# Antibody Fv design against a Trifolium small ubiquitin-related modifier

Target, small ubiquitin-related modifier from Trifolium (possibly a single domain; residues carry no prefix): MDIEDGDEIDAALYEHWRACINIDVKGQVGYEASYSFQRNRPLKKLMDEYCNQYNLDVSQVGFLFDGRLVQAEQTPHELGIEDGDEILAMLHLRRHV

Starting Fv (H: marks the heavy chain and L: the light, each numbered sequentially): VH: EVKLVESGGGLVQPGGSLKLSCATSGFTFSEANMYWVRQNSEKRLEWVAFIDGKGKIKFYADIVKGRFTISRDNAKNTLYLQMSRLKSEDTAMYYCTREEEFDVRRLFGGEVYEDWGQGTLVTVSA VL: DIQMTQTTSSLSASLGDRVTISCRASQDISNKLNWYQQKPDGTVKLLIFYTNRLHSGVPSRFSGSGSGTDYSLTISNLEQEDIATYFCQQDYSAPATFGGGTKLEIL

The predicted pose of the binder on its target:
């Protein structure tokens, strides 16, 4: 079965798809933030901003939604993230000294 | 530097077809939301069609639904508009536009046409 | 659809002047209002987004203001390069729509 090219949508679905939602990012205490973010945008920019805000290396932070790792190219729409939902930021352990 | 260069415009009779192209460079095309916007002889601007960076979501102005198809080839960094069953009211300068790059620190998302090509003229005349 | 109205279709001013171009929406658009400049050769550039945010590289003599249904673009200290047609556009409700444009000429 062939995968069809992109889907034509109506105005209501287009508005929903590109609407801003509030996403909470929760890490350890003091590393929490809330973002207004479009459903149709890759989460890379949100992950980068969270890491920049807290001076973290994005390659050392795992982001989880509903128990699954978030990939940088995925969008809130693709993951089913809704307004007020929470992403967990899991700080990776560095080598112990 | 961002560059958008439209081509494929011309003179066509009513009921005819044309395919417009927009060659792009200077940005990551596969991540960019893209639009076609047209300007008629009265200088009025009108949004025509939308396609997302992955090519999965398309949205059309009501007056072109079923006649126009927006598409993209991310390997060639090129946006397309296939126009069919053309009418005199489709006569316009057609602009390829790139949506504003997202900044997560903003309070809103928007349909902001950050970059525009020079346009390609489509004339539909008997 | 939201109708955008620029009641002044043509405006004449002198170099160094301050001019204000108005744009009215048929309903509240919550500051989701953008401004574009079209030069006589047809080149279009974004000037301002979200009512009053200057796009990168736009001179500070351009400014935007307004709320609700009423919005304005102000150009201070007019320069020769400001000869253009100026369009407002709303992105509050699909489909996005444009005003009819205001052509600025310099005496």
């Amino acid at each position: 079965m062939d995968i069809e090219d992109g889907d034509e949508i109506d105005a209501a679905l287009y508005e929903h798809w590109r609407a801003c939602i509030n996403i909470d990012v929760k890490g350890q205490v003091g590393y929490e933030a809330s973002y207004s973010f479009q459903r149709n945008r890759p989460l890379k920019k949100l992950m980068d901003e969270y890491c920049n805000q807290y001076n973290l290396d994005v390659s050392q932070v795992g982001f989880l939604f509903d128990g699954r790792l978030v990939q940088a190219e995925q969008t809130p729409h693709e993951l089913g993230i809704e307004d007020g939902d929470e992403i967990l930021a899991m700080l990776h352990l560095r080598r112990h000294v | 530097e961002v560059k958008l260069v439209e081509s494929g415009g011309g003179l066509v009779q009513p009921g005819g077809s044309l395919k417009l192209s927009c060659a792009t460079s200077g940005f990551t095309f596969s991540e960019a939301n893209m639009y076609w916007v047209r300007q008629n002889s009265e200088k009025r601007l009108e949004w025509v069609a939308f396609i997302d960076g992955k090519g999965k979501i398309k949205f059309y102005a009501d007056i072109v639904k079923g006649r126009f198809t927006i598409s993209r080839d991310n390997a060639k960094n090129t946006l397309y508009l296939q126009m069919s069953r053309l009418k005199s009211e489709d006569t316009a300068m057609y602009y390829c536009t790139r949506e504003e790059e997202f900044d997560v620190r903003r309070l809103f998302g928007g349909e902001v046409y950050e970059d525009w090509g020079q346009g390609t003229l489509v004339t539909v005349s008997a | 659809d939201i109708q955008m109205t620029q009641t002044t279709s043509s405006l004449s001013a002198s170099l160094g002047d301050r001019v204000t171009i108005s744009c009215r929406a048929s309903q509240d658009i919550s500051n989701k209002l953008n401004w574009y400049q079209q030069k006589p050769d047809g080149t279009v550039k974004l000037l301002i987004f979200y009512t009053n945010r200057l796009h990168s590289g736009v001179p500070s003599r351009f400014s935007g203001s307004g709320s609700g249904t009423d919005y304005s673009l102000t150009i201070s200290n007019l320069e020769q390069e400001d000869i253009a047609t100026y369009f407002c556009q709303q992105d509050y409700s699909a489909p996005a729509t444009f005003g009819g444009g205001t052509k600025l000429e310099i005496l």

All structures and binding effects here were predicted by a model, and experiments might show something different.

## H:F to R at position 50, H:G to S at position 110

This mutant ranked far lower than the starting design, which remained the baseline. H:F50 in CDR-H2 had rested against Y14 and W17 on a target helix, while the backbone of H:G110 in CDR-H3 had hydrogen-bonded to R18. The model could not place the mutant reliably. Arginine may have suited that aromatic patch poorly, but neither edit was tested alone.

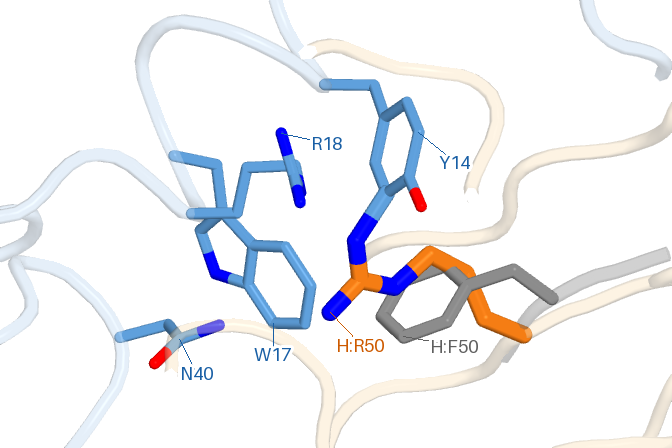
H:F to R at position 50 near Y14, W17 and R18, with the old side chain gray, the new one orange and target residues blue. The close-ups each come from a single predicted structure, whose polar contacts are dashed; the discussion ignores those that don't recur across predictions.

## H:G to T at position 109, H:G to A at position 110, H:E to D at position 111

Predicted affinity was about unchanged, and the baseline stayed. H:T109 lost a marginal contact with Q38, and H:A110 leaned on R18 instead of hydrogen-bonding to it. H:D111 kept the bond to Y14 and added a salt bridge with R18, which also reached the CDR-L3 backbone. However, H:Y35 lost its bonds to Y14 and R18, and H:E99 its bridge to R18, so gains and losses may have cancelled.

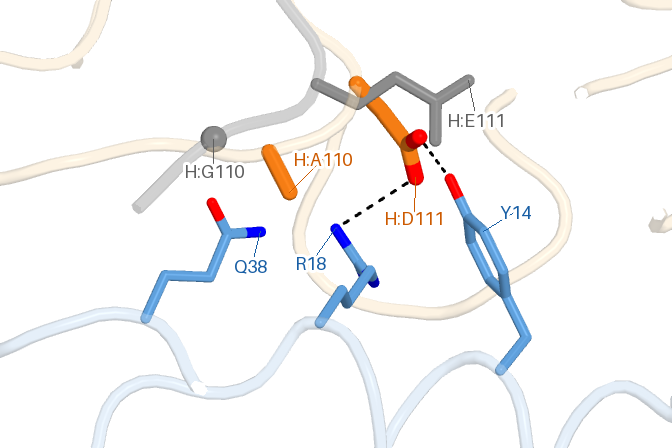
H:E to D at position 111 and H:G to A at position 110, with Y14, R18 and Q38.

## H:I to H at position 57, H:K to N at position 58

The predicted effect was negative, so neither edit was kept. H:H57 lay against I9 and W17, as isoleucine had. H:N58 preserved the backbone pairing with D7 and I9 and added bonds to the backbone of D5, G6 and E8. The contacts did not explain the decline, though a polar ring in a greasy site, or lost positive charge beside an acidic loop, could have contributed.

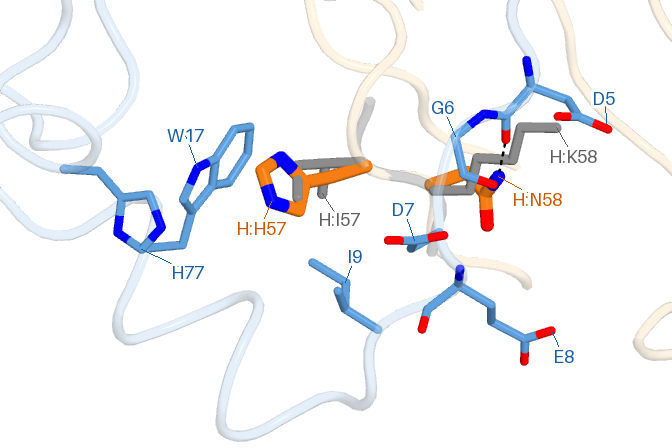
H:K to N at position 58 and H:I to H at position 57, with D5 through I9 and W17.

## H:D to M at position 52, H:F to Q at position 102, L:A to N at position 94

The mutant was much less likely to bind, by the model, and was dropped. In the baseline, H:D52 touched W17, H:F102 lay across F37, Q38 and R41, and L:A94 fitted against Y14 and E15. No dependable binding arrangement emerged, and any of these changes could have been responsible.

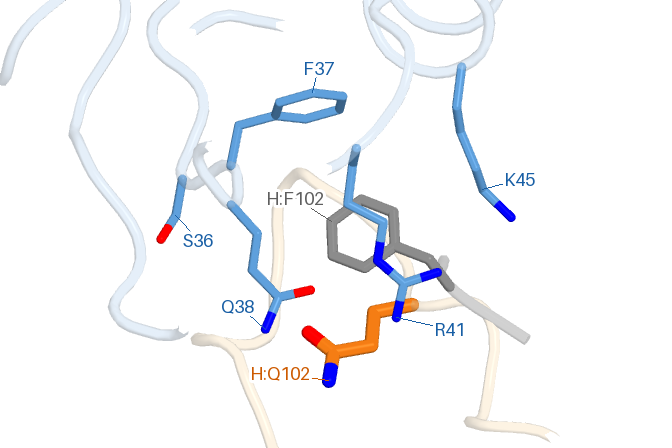
H:F to Q at position 102, with S36, F37, Q38, R41 and K45.

## H:K to H at position 54, H:V to N at position 104

Predicted affinity fell sharply, and the baseline was retained. Histidine only grazed E78, losing lysine's salt bridge there and its bond to the E73 backbone. H:V104 had nestled against Y35, F37 and E49, whereas polar asparagine made no lasting contact. H:F102 also left F37 and R41, and new contacts from H:R106 to the target strand apparently did not compensate.

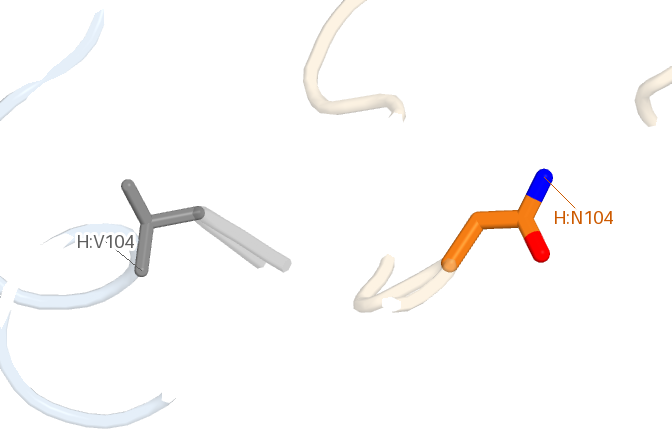
H:V to N at position 104, with the old binder overlaid on the new pose and no target residue near enough to draw.

## H:K to R at position 58, H:E to D at position 111

This mutant ranked about level with the baseline and did not replace it. H:R58 kept the positive charge and backbone pairing, and added a bond to the G6 backbone. H:D111 again bridged to R18 while H:Y35 again lost its hydrogen bonds, suggesting an exchange of partners with little net benefit.

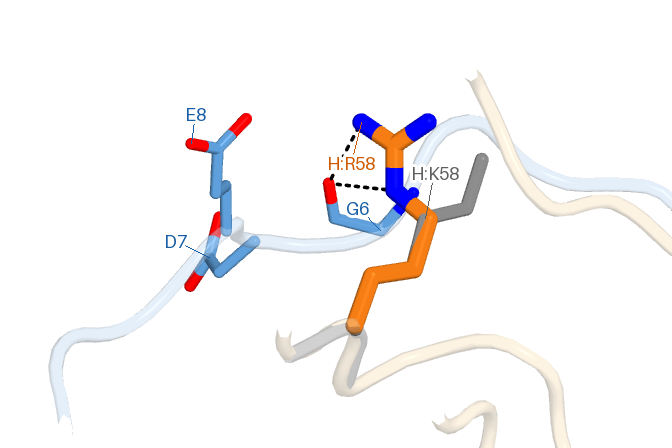
H:K to R at position 58, with G6, D7 and E8.

## H:F to K at position 50, H:E to I at position 99, H:R to H at position 105

The result was a poorer predicted binder and was set aside. H:K50 hydrogen-bonded to Y14 but no longer covered W17. H:I99 touched R41 but, being uncharged, could not keep glutamate's salt bridges to R18 and R41. H:H105 gained a bond to E49. The lost aromatic packing and charge pairing plausibly outweighed the new bonds.

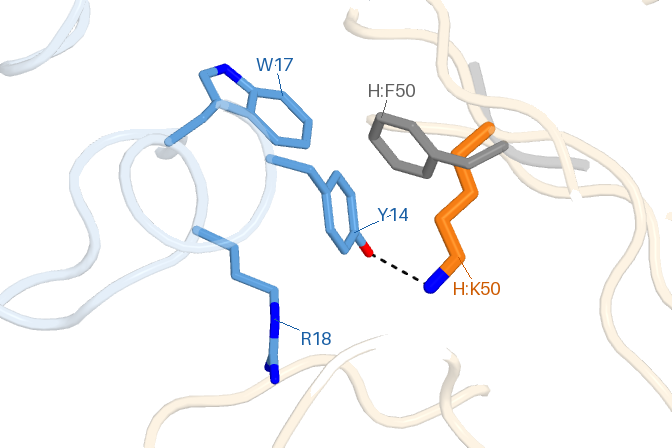
H:F to K at position 50, with Y14, W17 and R18.

## H:Y to A at position 35, H:G to N at position 55, H:F to L at position 59

Predicted affinity was higher, and this mutant became the baseline with all three edits. H:N55 kept glycine's backbone bond with G6 and added hydrogen bonds to D5 and E78, a natural role for an amide between acids. H:A35 in CDR-H1 gave up the bonds to Y14 and R18, and the smaller H:L59 held D10 and Y14 but released I9 and A11.

Elsewhere, H:E101 gained a salt bridge with K45, H:K54 reached P42 and H:I57 reached I3, while H:E99 lost its bridge to R41. The smaller side chains may have let the interface resettle, but no single edit could be credited.

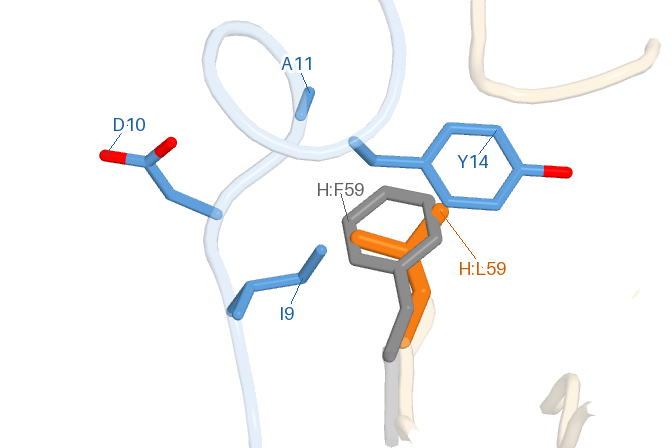
H:F to L at position 59, with I9, D10, A11 and Y14.

## H:F to L at position 50, H:G to D at position 110, L:S to N at position 93

The mutant ranked lower than the new baseline and was not carried forward. H:L50 reached Y14 but not W17, suggesting that a nonpolar side chain alone might not replace the ring. H:D110 formed a salt bridge with R18, but H:E99 lost its own. L:N93, like serine, only brushed E15.

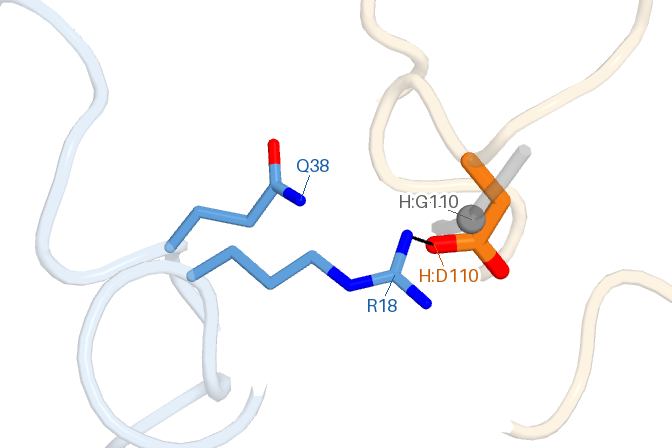
H:G to D at position 110, with R18 and Q38.

## H:F to E at position 50, H:F to L at position 102

The predicted effect was strongly negative, leaving the baseline in place. The edits removed one ring from Y14 and W17 and another from C20, F37, Q38 and R41. The model found no convincing complex, perhaps because both aromatic patches lost their partners at once.

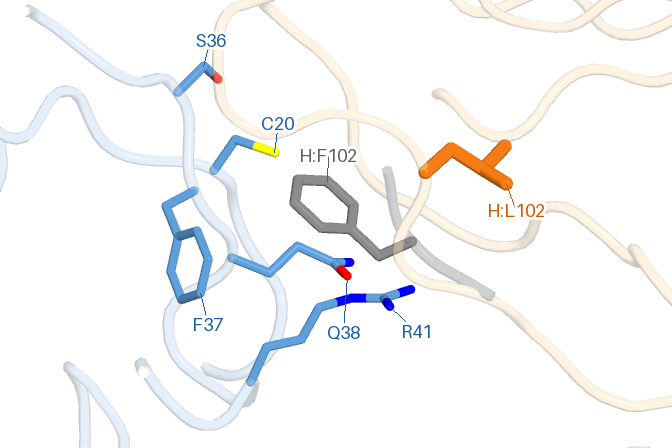
H:F to L at position 102, with C20, S36, F37, Q38 and R41.

## H:D to Q at position 52, H:K to F at position 56

By the model, this mutant was far less likely to bind, and it was discarded. H:Q52 still touched W17 and added a bond to the N40 backbone. H:F56, like lysine, hardly met G6 and D7, and H:K54 slipped off P42. These small shifts did not account for so large a drop, though extra length at H:52 or lost charge near the acidic loop might have mattered.

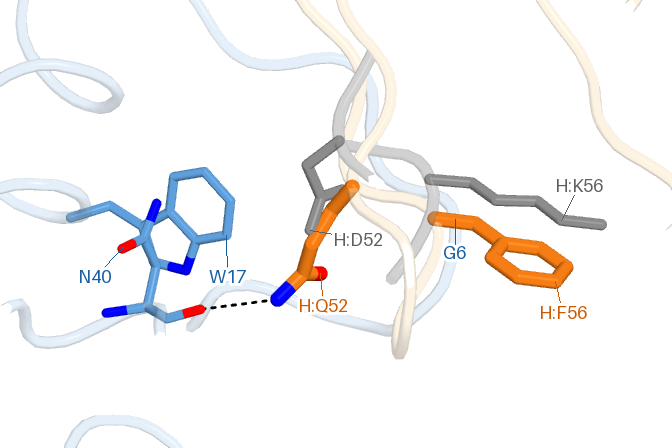
H:D to Q at position 52 and H:K to F at position 56, with G6, W17 and N40.

## H:N to D at position 55, H:I to F at position 57, L:Y to F at position 92

This was a much poorer predicted binder, so the baseline stood. No trustworthy pose was obtained. Aspartate may have been repelled by D5 and E78, which H:N55 had bonded to, and phenylalanine may have crowded the site among I3, I9 and W17. L:Y92 had only skimmed E15.

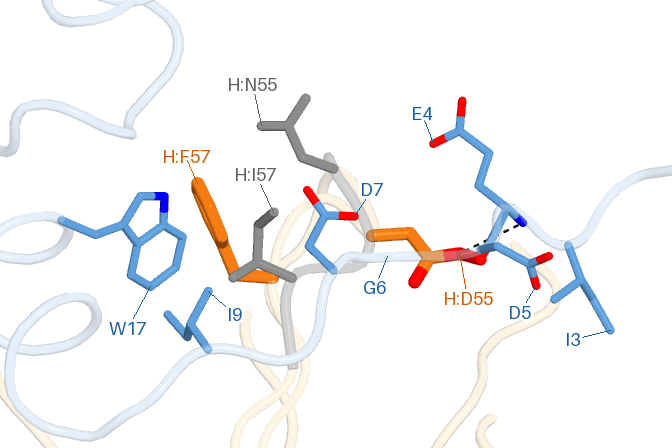
H:I to F at position 57 and H:N to D at position 55, with I3 through D7, I9 and W17.

## H:K to N at position 54, H:K to E at position 56, H:R to K at position 105

Predicted affinity was much lower, and none of the edits was kept. H:N54 lost lysine's contacts with E73, T75 and E78 and scarcely reached P42. H:E56 put a negative charge near D7. H:K105 gained a salt bridge with E49, but this probably could not offset the poorer charge match in CDR-H2.

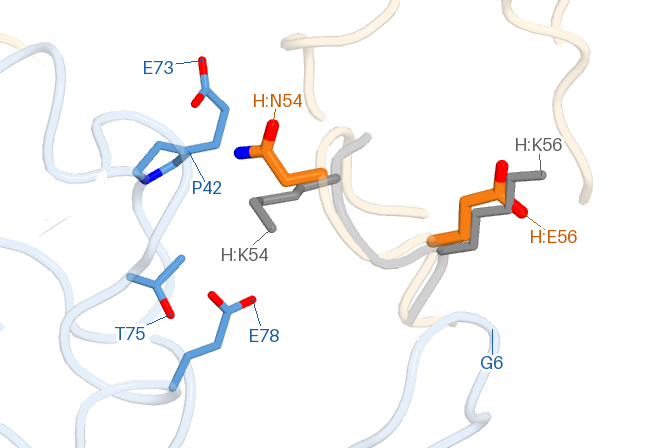
H:K to N at position 54 and H:K to E at position 56, with G6, P42, E73, T75 and E78.

## H:N to G at position 55, H:L to F at position 59, H:R to G at position 105

The mutant ranked lower, and the baseline held. Restoring glycine at H:55 removed the bonds to D5 and E78, while H:F59 regained A11. H:G105 traded contact with E49 for a backbone bond with S36. The contacts with P42 and I3 also disappeared. This was consistent with a benefit from H:N55 or H:L59, but the edit at H:105 clouded the comparison.

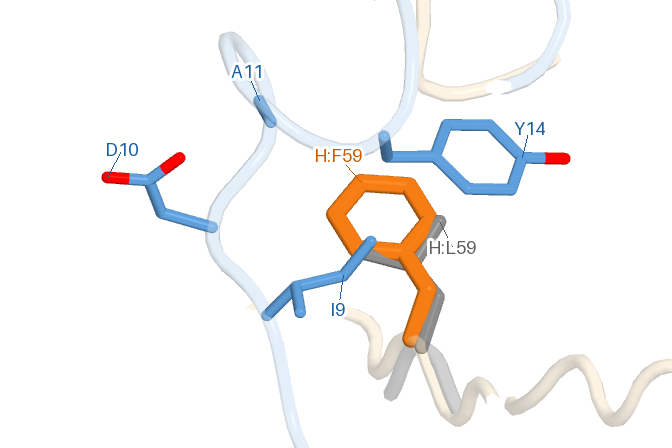
H:L to F at position 59, with I9, D10, A11 and Y14.

## H:D to N at position 52, L:S to Y at position 93

The predicted effect was positive, and both edits entered the baseline. H:N52 stayed against W17 with a similar size but no charge, which may have suited the acidic surroundings. L:Y93 lay against E15, which serine had hardly reached. R18 exchanged its links to H:E99 and H:G110 for bonds to the backbone of L:D91 and L:Y92. The two edits' contributions could not be separated.

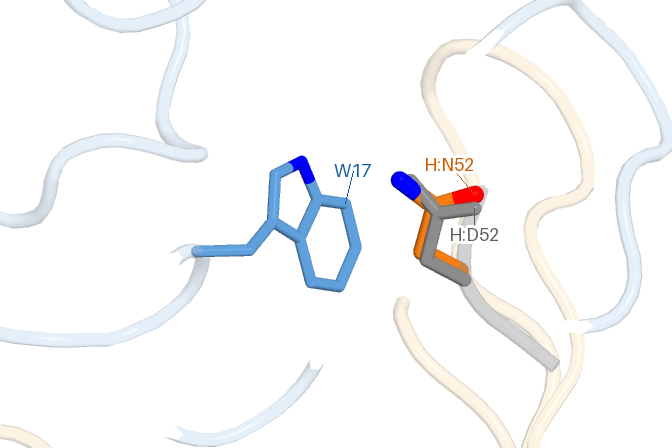
H:D to N at position 52, with W17.

## The resulting design and what the target wants

That mutant was the best overall, ranking higher than the start with a moderately confident predicted interface. It carried H:A35, H:N52, H:N55, H:L59 and L:Y93.

Its sequence: VH: EVKLVESGGGLVQPGGSLKLSCATSGFTFSEANMAWVRQNSEKRLEWVAFINGKNKIKLYADIVKGRFTISRDNAKNTLYLQMSRLKSEDTAMYYCTREEEFDVRRLFGGEVYEDWGQGTLVTVSA VL: DIQMTQTTSSLSASLGDRVTISCRASQDISNKLNWYQQKPDGTVKLLIFYTNRLHSGVPSRFSGSGSGTDYSLTISNLEQEDIATYFCQQDYYAPATFGGGTKLEIL

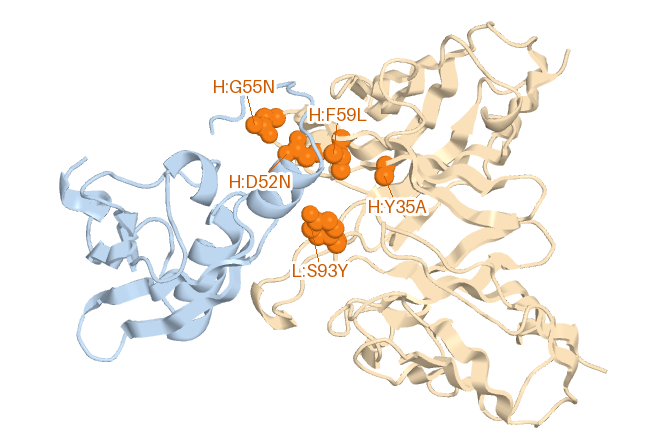
The whole final complex, with the target pale blue, the binder pale orange and side chains that differ from the start as orange spheres.

Since edits always came in groups, these preferences remained inferences. The predictions favored nonpolar cover for the target's aromatic residues: H:F50 over Y14 and W17, H:I57 between I9 and W17, and H:F102 and H:V104 around F37. Along the acidic N-terminal loop and E78, they favored a positive H:K54, a neutral amide at H:55, and lysine or arginine at H:58, whose backbone paired with D7 and I9.

The best design also placed acids opposite basic residues, H:E101 at K45 and H:E111 at R18, with aspartate apparently tolerated at H:111. It had a compact amide at H:52, leucine against Y14 at H:59, and L:Y93 and L:A94 against E15.

The predictions argued against replacing either phenylalanine, putting polar residues at H:57 or H:104, lengthening H:52, removing the lysines at H:54 and H:56, or adding acids to CDR-H2. Extra hydrogen bonds or salt bridges did not reliably raise predicted affinity, especially when packing was lost or an existing partner was displaced.